How does a binder grip a patch where a helix lies beside a strand? This site on the UPF0102 protein GXZ70_06230 mixes oily side chains with positive charges, an amide and backbone groups, and any polar group covered by a binder needs a partner in place of water. Here the binder is a nanobody, numbered sequentially along its chain. All structures and outcomes are computed, and none has been measured.

Target: MSIGSYGEDLAERFLINKGYKILERNFRCRLGEIDIIAMDGTVLVFIEVKTRRNQKFGLPCEAITSEKFRHLKKAATYYAMVSSMETYDMRIDVIEILIKGGKHYLHHLENAQR

Starting nanobody: QVQLQESGGGLVQAGGSLRLSCAASGTSFPIYTAGWYRQAPGKEREFVATIDSDDLISYADSVKGRFTISRDNAKNTVYLQMNSLKPEDTAVYYCAVTLRRYSRFDYWGQGTQVTVSS

Modelled complex:
């Protein structure tokens, strides 16, 4: 299992524990890719999962780049359209997982925006 | 049938420390995931920390570096070590657990009061 796929499994478990309902993993379309799509109550949430090893510098959780955010937003809009969910409030979140010393540290940044 | 008993709350001066415990009884199955949540008067319950059986650990930003979640599987008990306490940490703290790998928290404790005086 790749480190990215493993990180997505960990993120899914964390979200389920928090009461999210997972709708889809690894949604792909011409406009982009979305790692996890879930419901937080009545809010449709699109989650980018970032997994890394051994922190060197900087913050454990980083905001996504403007370009990545734009691609996520396009793919999210498309998903909402084809799933007939355009009327839902929508949010983009980031989950970062740091693998350090045999432990996995998860940071969930709700409503991530550059 | 699963019951959770929190303990270790109380009154402490700012800068002090407390250790919360949450013991699970009424089951022979170990805790898979445990978490701590807190609720201050007039506020919504907020996430504090979680730990699962695969050592996936998460902290709220407001407590990172000050609080440490841990577990003792032999005692089916989870702990929250709270250091460098601030008045803003004043709340009722709730333990939450699930016995299943892919489940929301099914069992919640009654809560223990933590009060941090300035």
């Amino acid at each position: 299992m790749s480190i990215g796929s493993y990180g997505e499994d960990l993120a899914e478990r964390f979200l389920i524990n928090k009461g999210y309902k997972i709708l889809e993993r690894n949604f792909r379309c011409r406009l982009g890719e979305i790692d996890i799509i879930a419901m937080d109550g009545t809010v449709l949430v699109f989650i980018e999962v970032k997994t890394r090893r051994n922190q060197k510098f900087g913050l454990p959780c980083e905001a996504i780049t403007s370009e990545k955010f734009r691609h996520l937003k396009k793919a999210a809009t498309y998903y909402a359209m084809v799933s007939s969910m355009e009327t839902y409030d929508m949010r983009i979140d980031v989950i970062e997982i740091l693998i350090k010393g045999g432990k996995h540290y998860l940071h969930h940044l709700e409503n991530a925006q550059r | 049938q699963v019951q959770l008993q929190e303990s270790g709350g109380g009154l402490v001066q700012a800068g002090g420390s407390l250790r919360l415990s949450c013991a699970a009884s009424g089951t022979s199955f170990p805790i898979y995931t445990a978490g701590w949540y807190r609720q201050a008067p007039g506020k919504e319950r907020e996430f504090v920390a979680t730990i699962d059986s695969d050592d996936l650990i998460s902290y709220a930003d407001s407590v990172k570096g000050r609080f440490t979640i841990s577990r003792d599987n032999a005692k089916n008990t989870v702990y929250l070590q709270m250091n460098s306490l601030k008045p803003e940490d004043t709340a009722v703290y709730y333990c939450a657990v699930t016995l299943r790998r892919y489940s929301r928290f099914d069992y919640w404790g009654q809560g223990t009061q933590v009060t941090v005086s300035s």

At the start, the nanobody's CDR2 loop pairs with the target strand at H104 and L106 and reaches L10, R13 and F14 on the helix. CDR3 lies against target R13, I16 and N17. Each mutant below carries nanobody replacements made on the parent, the best design so far.

## D52Y and Y102S

This mutant is a far poorer predicted binder and has no reliable pose. In the parent, D52 forms a salt bridge with target R13, while Y102 rests on target E12, R13 and I16. Removing both the charge and that ring plausibly leaves the helix poorly held.

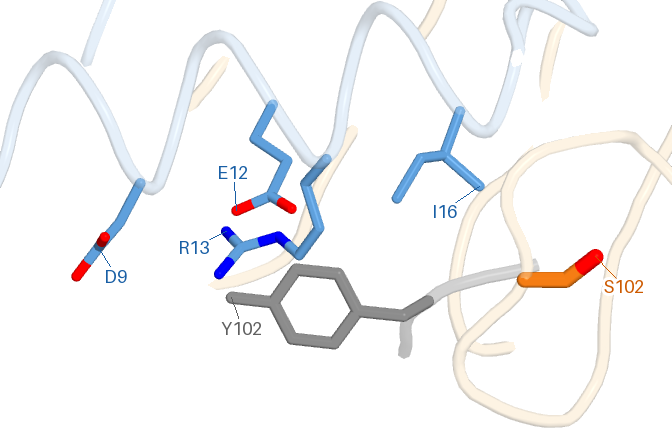
Y102S overlaid on the parent's pose near target E12, R13 and I16, with old side chains gray, new ones orange and target residues blue. Throughout, dashed lines are the polar contacts of just the one model drawn; the discussion ignores those that don't recur across predictions.

## Y32D and R104P

The ranking is essentially unchanged. Both positions only graze the target, before and after. Nanobody F105 gains a backbone hydrogen bond to target N17, but D54 and D55 lose theirs to target H104, so the changes may cancel.

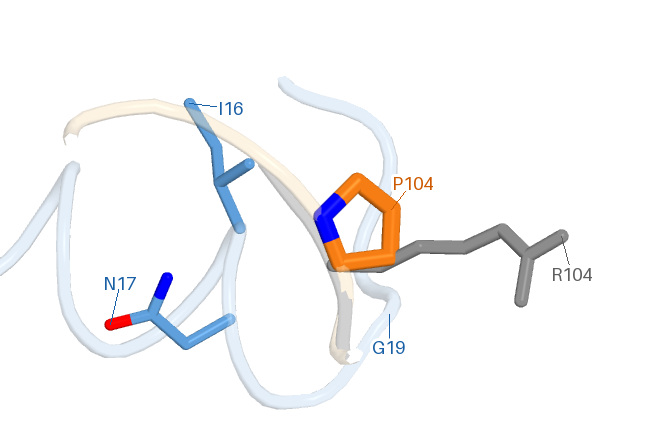
R104P beside target I16, N17 and G19.

## D54G and D55F

This pair ranks level with the parent. Glycine gives up the salt bridge to target R13 and a hydrogen bond to target H104. F55 keeps its backbone pairing with H104 and leans on target K103, perhaps compensating.

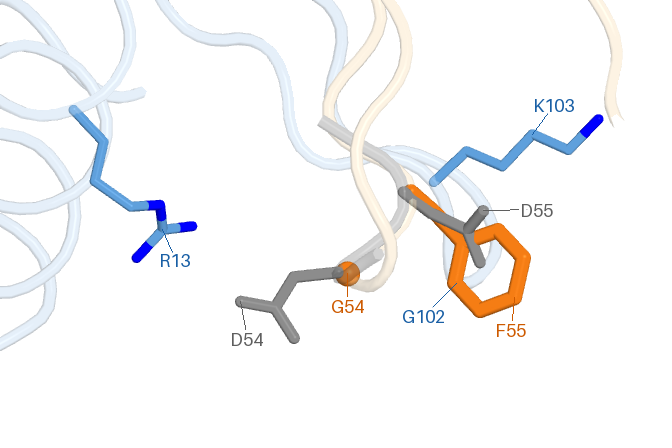
D54G and D55F with target R13, G102 and K103.

## Y32G and D55E

Predicted binding is much poorer, and the pose becomes uncertain. Y32 only brushes target R13, and D55 holds target H104 through its backbone, so the old contacts do not explain the drop.

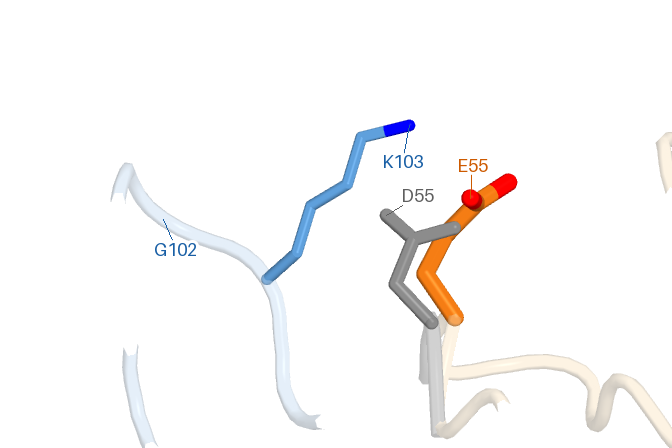
D55E near target G102 and K103.

## R104P and F105L

The mutant is a better predicted binder and becomes the parent. P104 stays marginal, while L105 trades phenylalanine's packing on target N17 for a backbone hydrogen bond. Nanobody T33 also gains a hydrogen bond to N17. Proline may steady the loop, although it brought no net gain alongside Y32D.

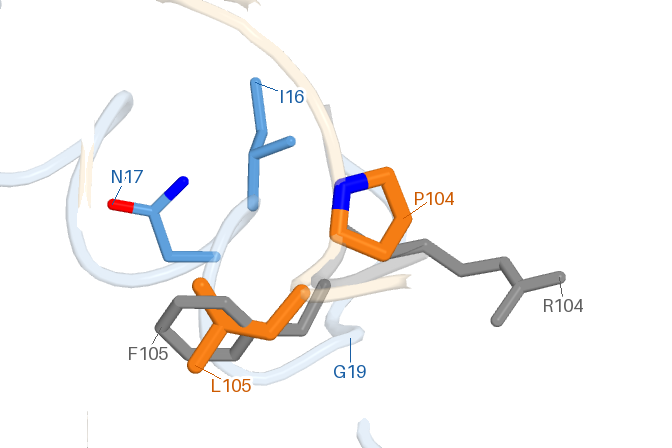
R104P and F105L beside target I16, N17 and G19.

## T33A and S58A

These alanines rank higher, and both are carried forward. A33 loses threonine's hydrogen bond and most of its contact with target N17. A58 still sits against target F14 and L106, without serine's bond to the L106 backbone. A methyl group may suit those oily neighbours better than a hydroxyl, but the contacts alone do not account for the gain.

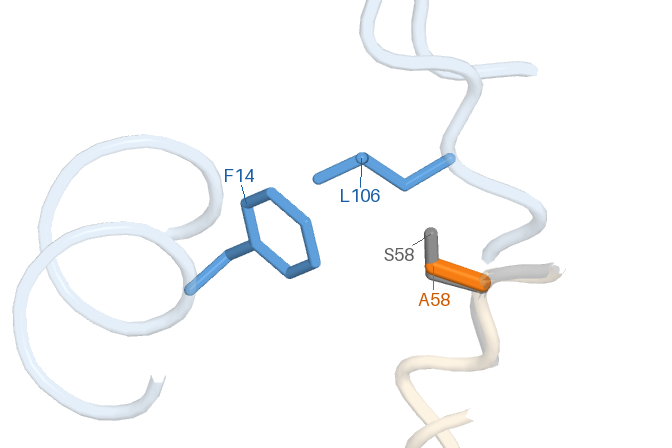
S58A against target F14 and L106.

## Y32K and Y102W

Together these are expected to hurt. Y102 now packs only on target R13, and tryptophan extends that contact to D9, E12 and I16. Meanwhile, K32 loses tyrosine's faint touch on R13, and nanobody D55 comes off target K103. Broader contact does not guarantee a better prediction.

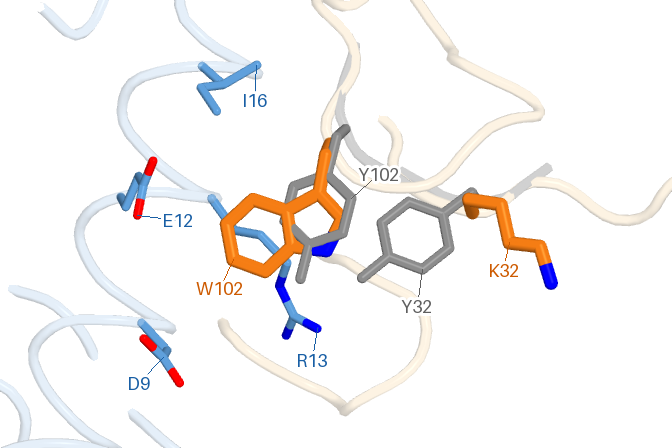
Y32K and Y102W with target D9, E12, R13 and I16.

## D55T and L56F

The mutant ranks far lower, with no dependable pose. In the parent, D55 contacts target K103 and H104, and L56 nestles among target L10, H104 and L106. A rigid ring may fit poorly between helix and strand, though threonine could also be responsible.

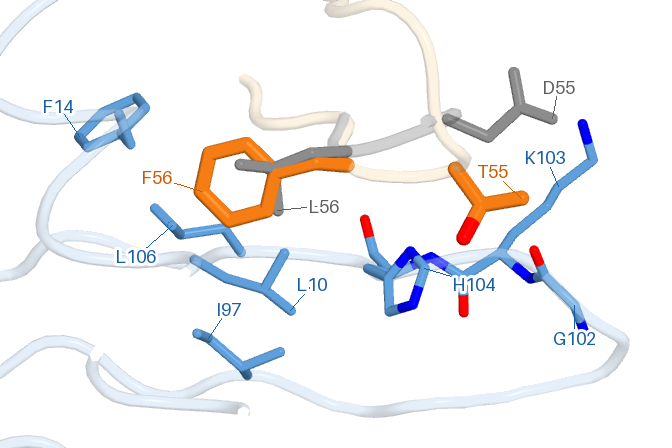
D55T and L56F overlaid on the parent's pose near target L10, K103, H104 and L106.

## Y32F and I57V

Though conservative, these replacements give a poorer predicted binder. V57 preserves the backbone bonds to target H104 and L106 and the packing on target Y105. However, F32 no longer reaches target R13, and nanobody D55 loses its contacts with K103 and H104, suggesting a loosened strand pairing.

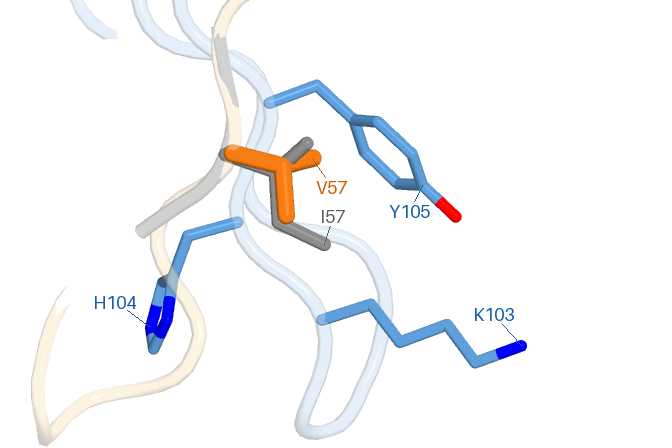
I57V beside target K103, H104 and Y105.

## L56K and Y102W

This combination is expected to hurt badly, and its placement is uncertain. Lysine puts a charge where leucine meets target L10, H104 and L106. W102, replacing the tyrosine on target R13, retained a pose alongside Y32K, which makes K56 the likelier cause.

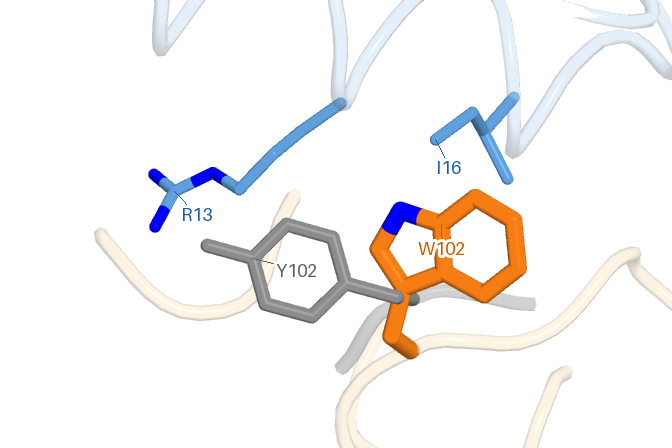
Y102W overlaid on the parent's pose near target R13 and I16.

## D55Y and L56H

A much poorer predicted binder results, without a trustworthy pose. Tyrosine adds bulk beside target K103, and histidine brings a polar ring to leucine's seat by target L10 and L106. Since an aromatic at 55 was tolerated with D54G, losing L56 seems the stronger explanation.

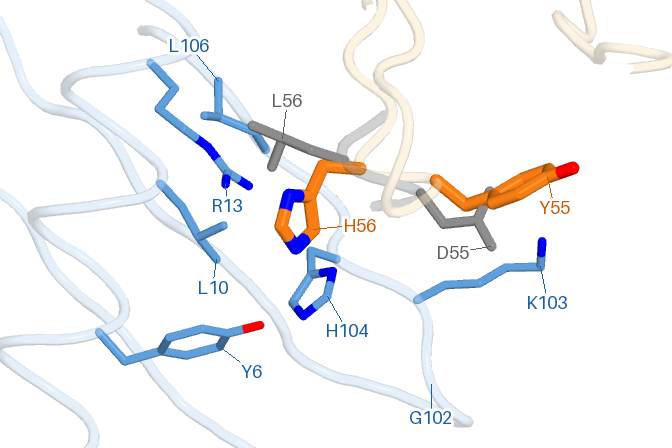
D55Y and L56H overlaid on the parent's pose near target L10, K103, H104 and L106.

## D52A and I57V

The ranking falls sharply, and no convincing pose emerges. V57 previously kept its bonds to the target strand, so suspicion falls on D52A. Although D52 only skims target R13 in this parent, its negative charge may still matter there.

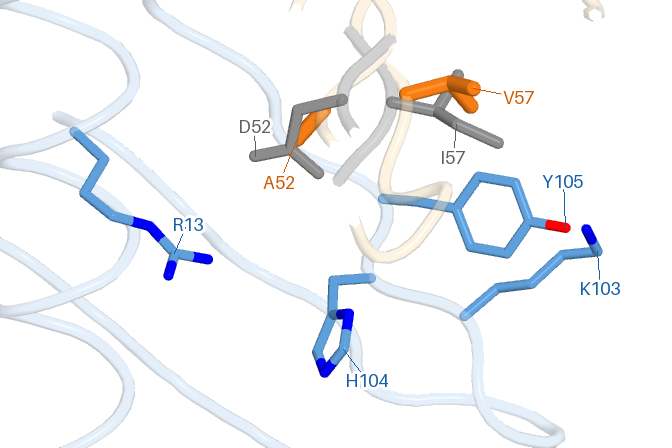
D52A and I57V overlaid on the parent's pose near target R13, H104 and Y105.

## D54R and Y102H

This mutant ranks far below the parent. R54 keeps the hydrogen bond to target H104 and touches target L10, but replaces the salt bridge to R13 with a positive charge. H102 loses the packing on R13, and nanobody S103 loses its bond to target N17. The hold on the helix appears to suffer from both loops.

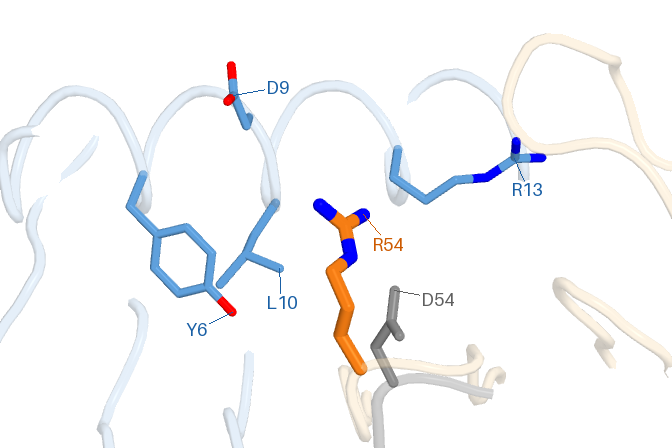
D54R near target Y6, D9, L10 and R13.

## Y102W and P104W

The tryptophans are expected to hurt greatly, leaving the pose unresolved. Y102 rests on target R13, while P104 just brushes target I16, N17 and G19. The large rings may crowd the helix, or the loop may change shape without proline.

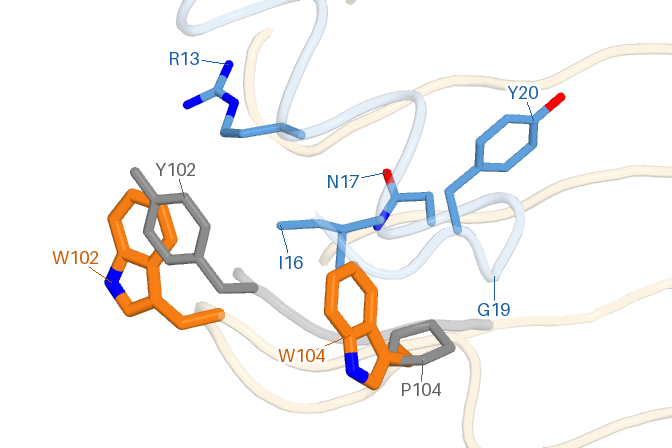
Y102W and P104W overlaid on the parent's pose near target R13, I16, N17 and G19.

## A58T and P104G

Here the predicted binder is far poorer and cannot be placed reliably. Threonine adds a branch where alanine meets target F14 and L106, and space may be short. Glycine could also slacken CDR3 near target N17.

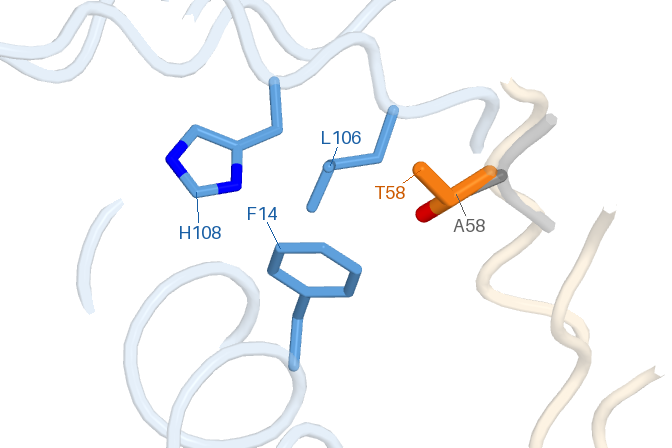
A58T near target F14, L106 and H108.

## A33L and A58I

This pair ranks much lower, again without a credible pose. Leucine enlarges a residue that grazes target N17. Isoleucine is oily enough for target F14 and L106, so its poor showing, like threonine's, suggests a size limit at 58, though neither was tested alone.

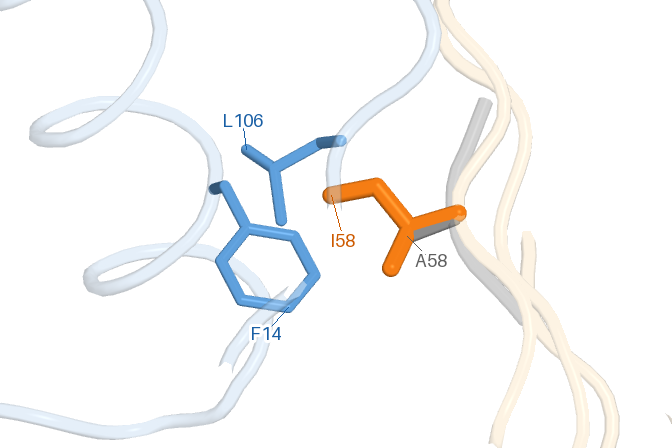
A58I overlaid on the parent's pose against target F14 and L106.

## A34G and S53R

These replacements are expected to help, and the mutant becomes the parent. Neither position makes steady target contact, before or after. Nanobody D55 gains a further hydrogen bond with target H104, so the benefit may come indirectly through loop positioning.

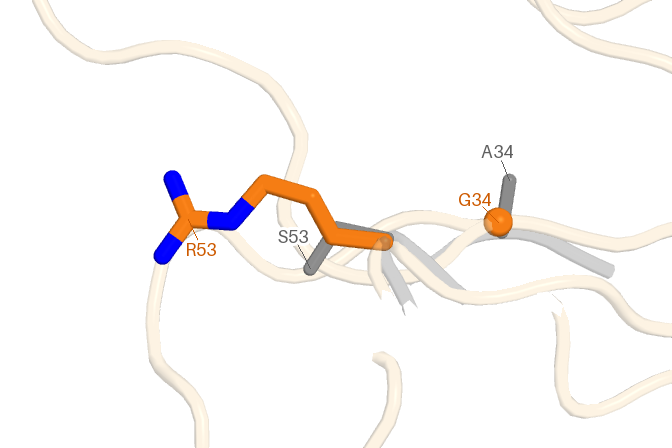
A34G and S53R, with no target residue close enough to draw.

## R100E and S103A

The mutant is a poorer predicted binder. Position 100 stays clear of the target, and A103 keeps the backbone bond to target N17. Nanobody D54 and D61 even gain packing on target R13 and H107, respectively, so the contacts leave the decline unexplained.

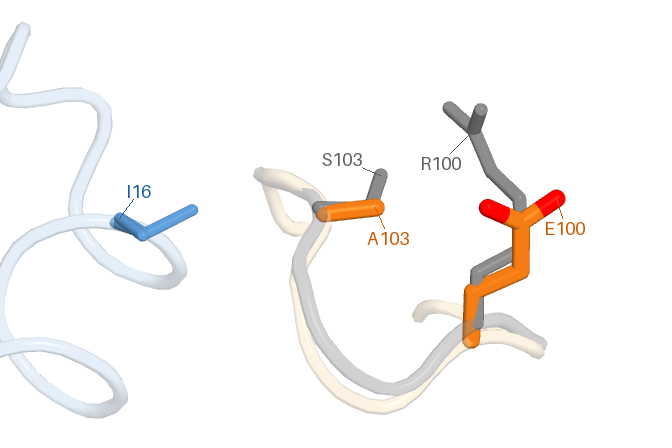
R100E and S103A with target I16.

## F29K and S103A

Predicted binding holds about steady, and the parent stays. Neither residue at 29 engages the target, and A103 again bonds to target N17 through its backbone. Serine's hydroxyl thus appears dispensable, pointing to R100E as the likelier liability in the previous mutant.

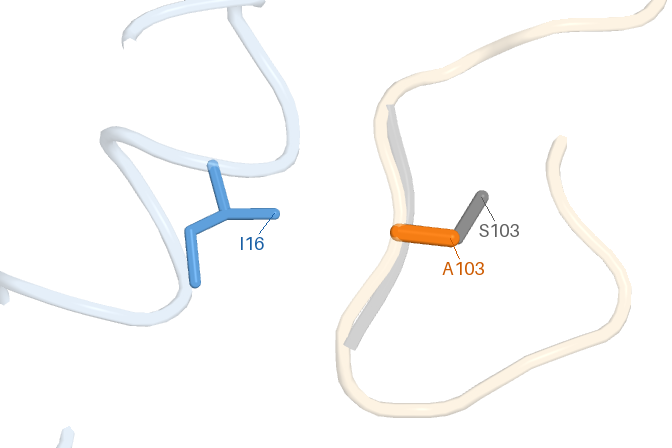
S103A near target I16.

## The design and its target

The best design carries T33A, A34G, S53R, S58A, R104P and F105L. It is a far better predicted binder than the start, with a confidently modelled interface.

Final nanobody: QVQLQESGGGLVQAGGSLRLSCAASGTSFPIYAGGWYRQAPGKEREFVATIDRDDLIAYADSVKGRFTISRDNAKNTVYLQMNSLKPEDTAVYYCAVTLRRYSPLDYWGQGTQVTVSS

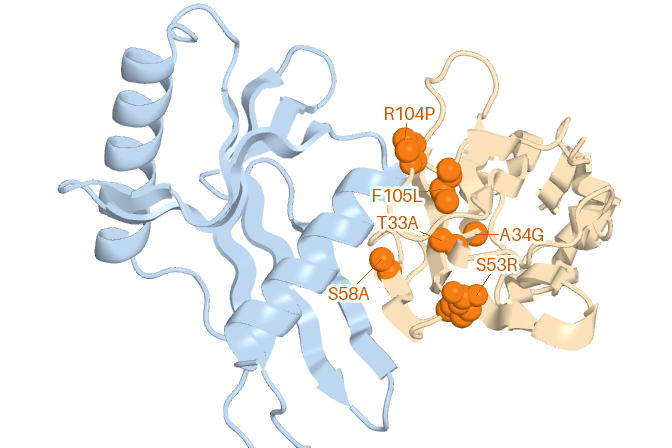
The final complex, with target pale blue, nanobody pale orange and side chains that differ from the start as orange spheres.

The predictions favor a CDR2 backbone that pairs with target H104 and L106 through positions 55 and 57, with I57 resting on target Y105. Beside it, they favor leucine at 56 and small, nonpolar alanine at 58 against target L10, F14 and L106. Framework F47 adds packing on target F14 and K18, and D61 bonds to target H107.

On the helix, the favored arrangement surrounds target R13 with nanobody D52, D54 and Y102, and meets target N17 with backbone hydrogen bonds from 103 and 105. Compact A33 and P104 fit alongside.

The changes to avoid, by these predictions, are rings or charge at 56, branched side chains at 58, loss of the acid at 52, a positive charge at 54, and replacement of Y102. Because every mutant combines replacements, these preferences remain inferences about the individual positions.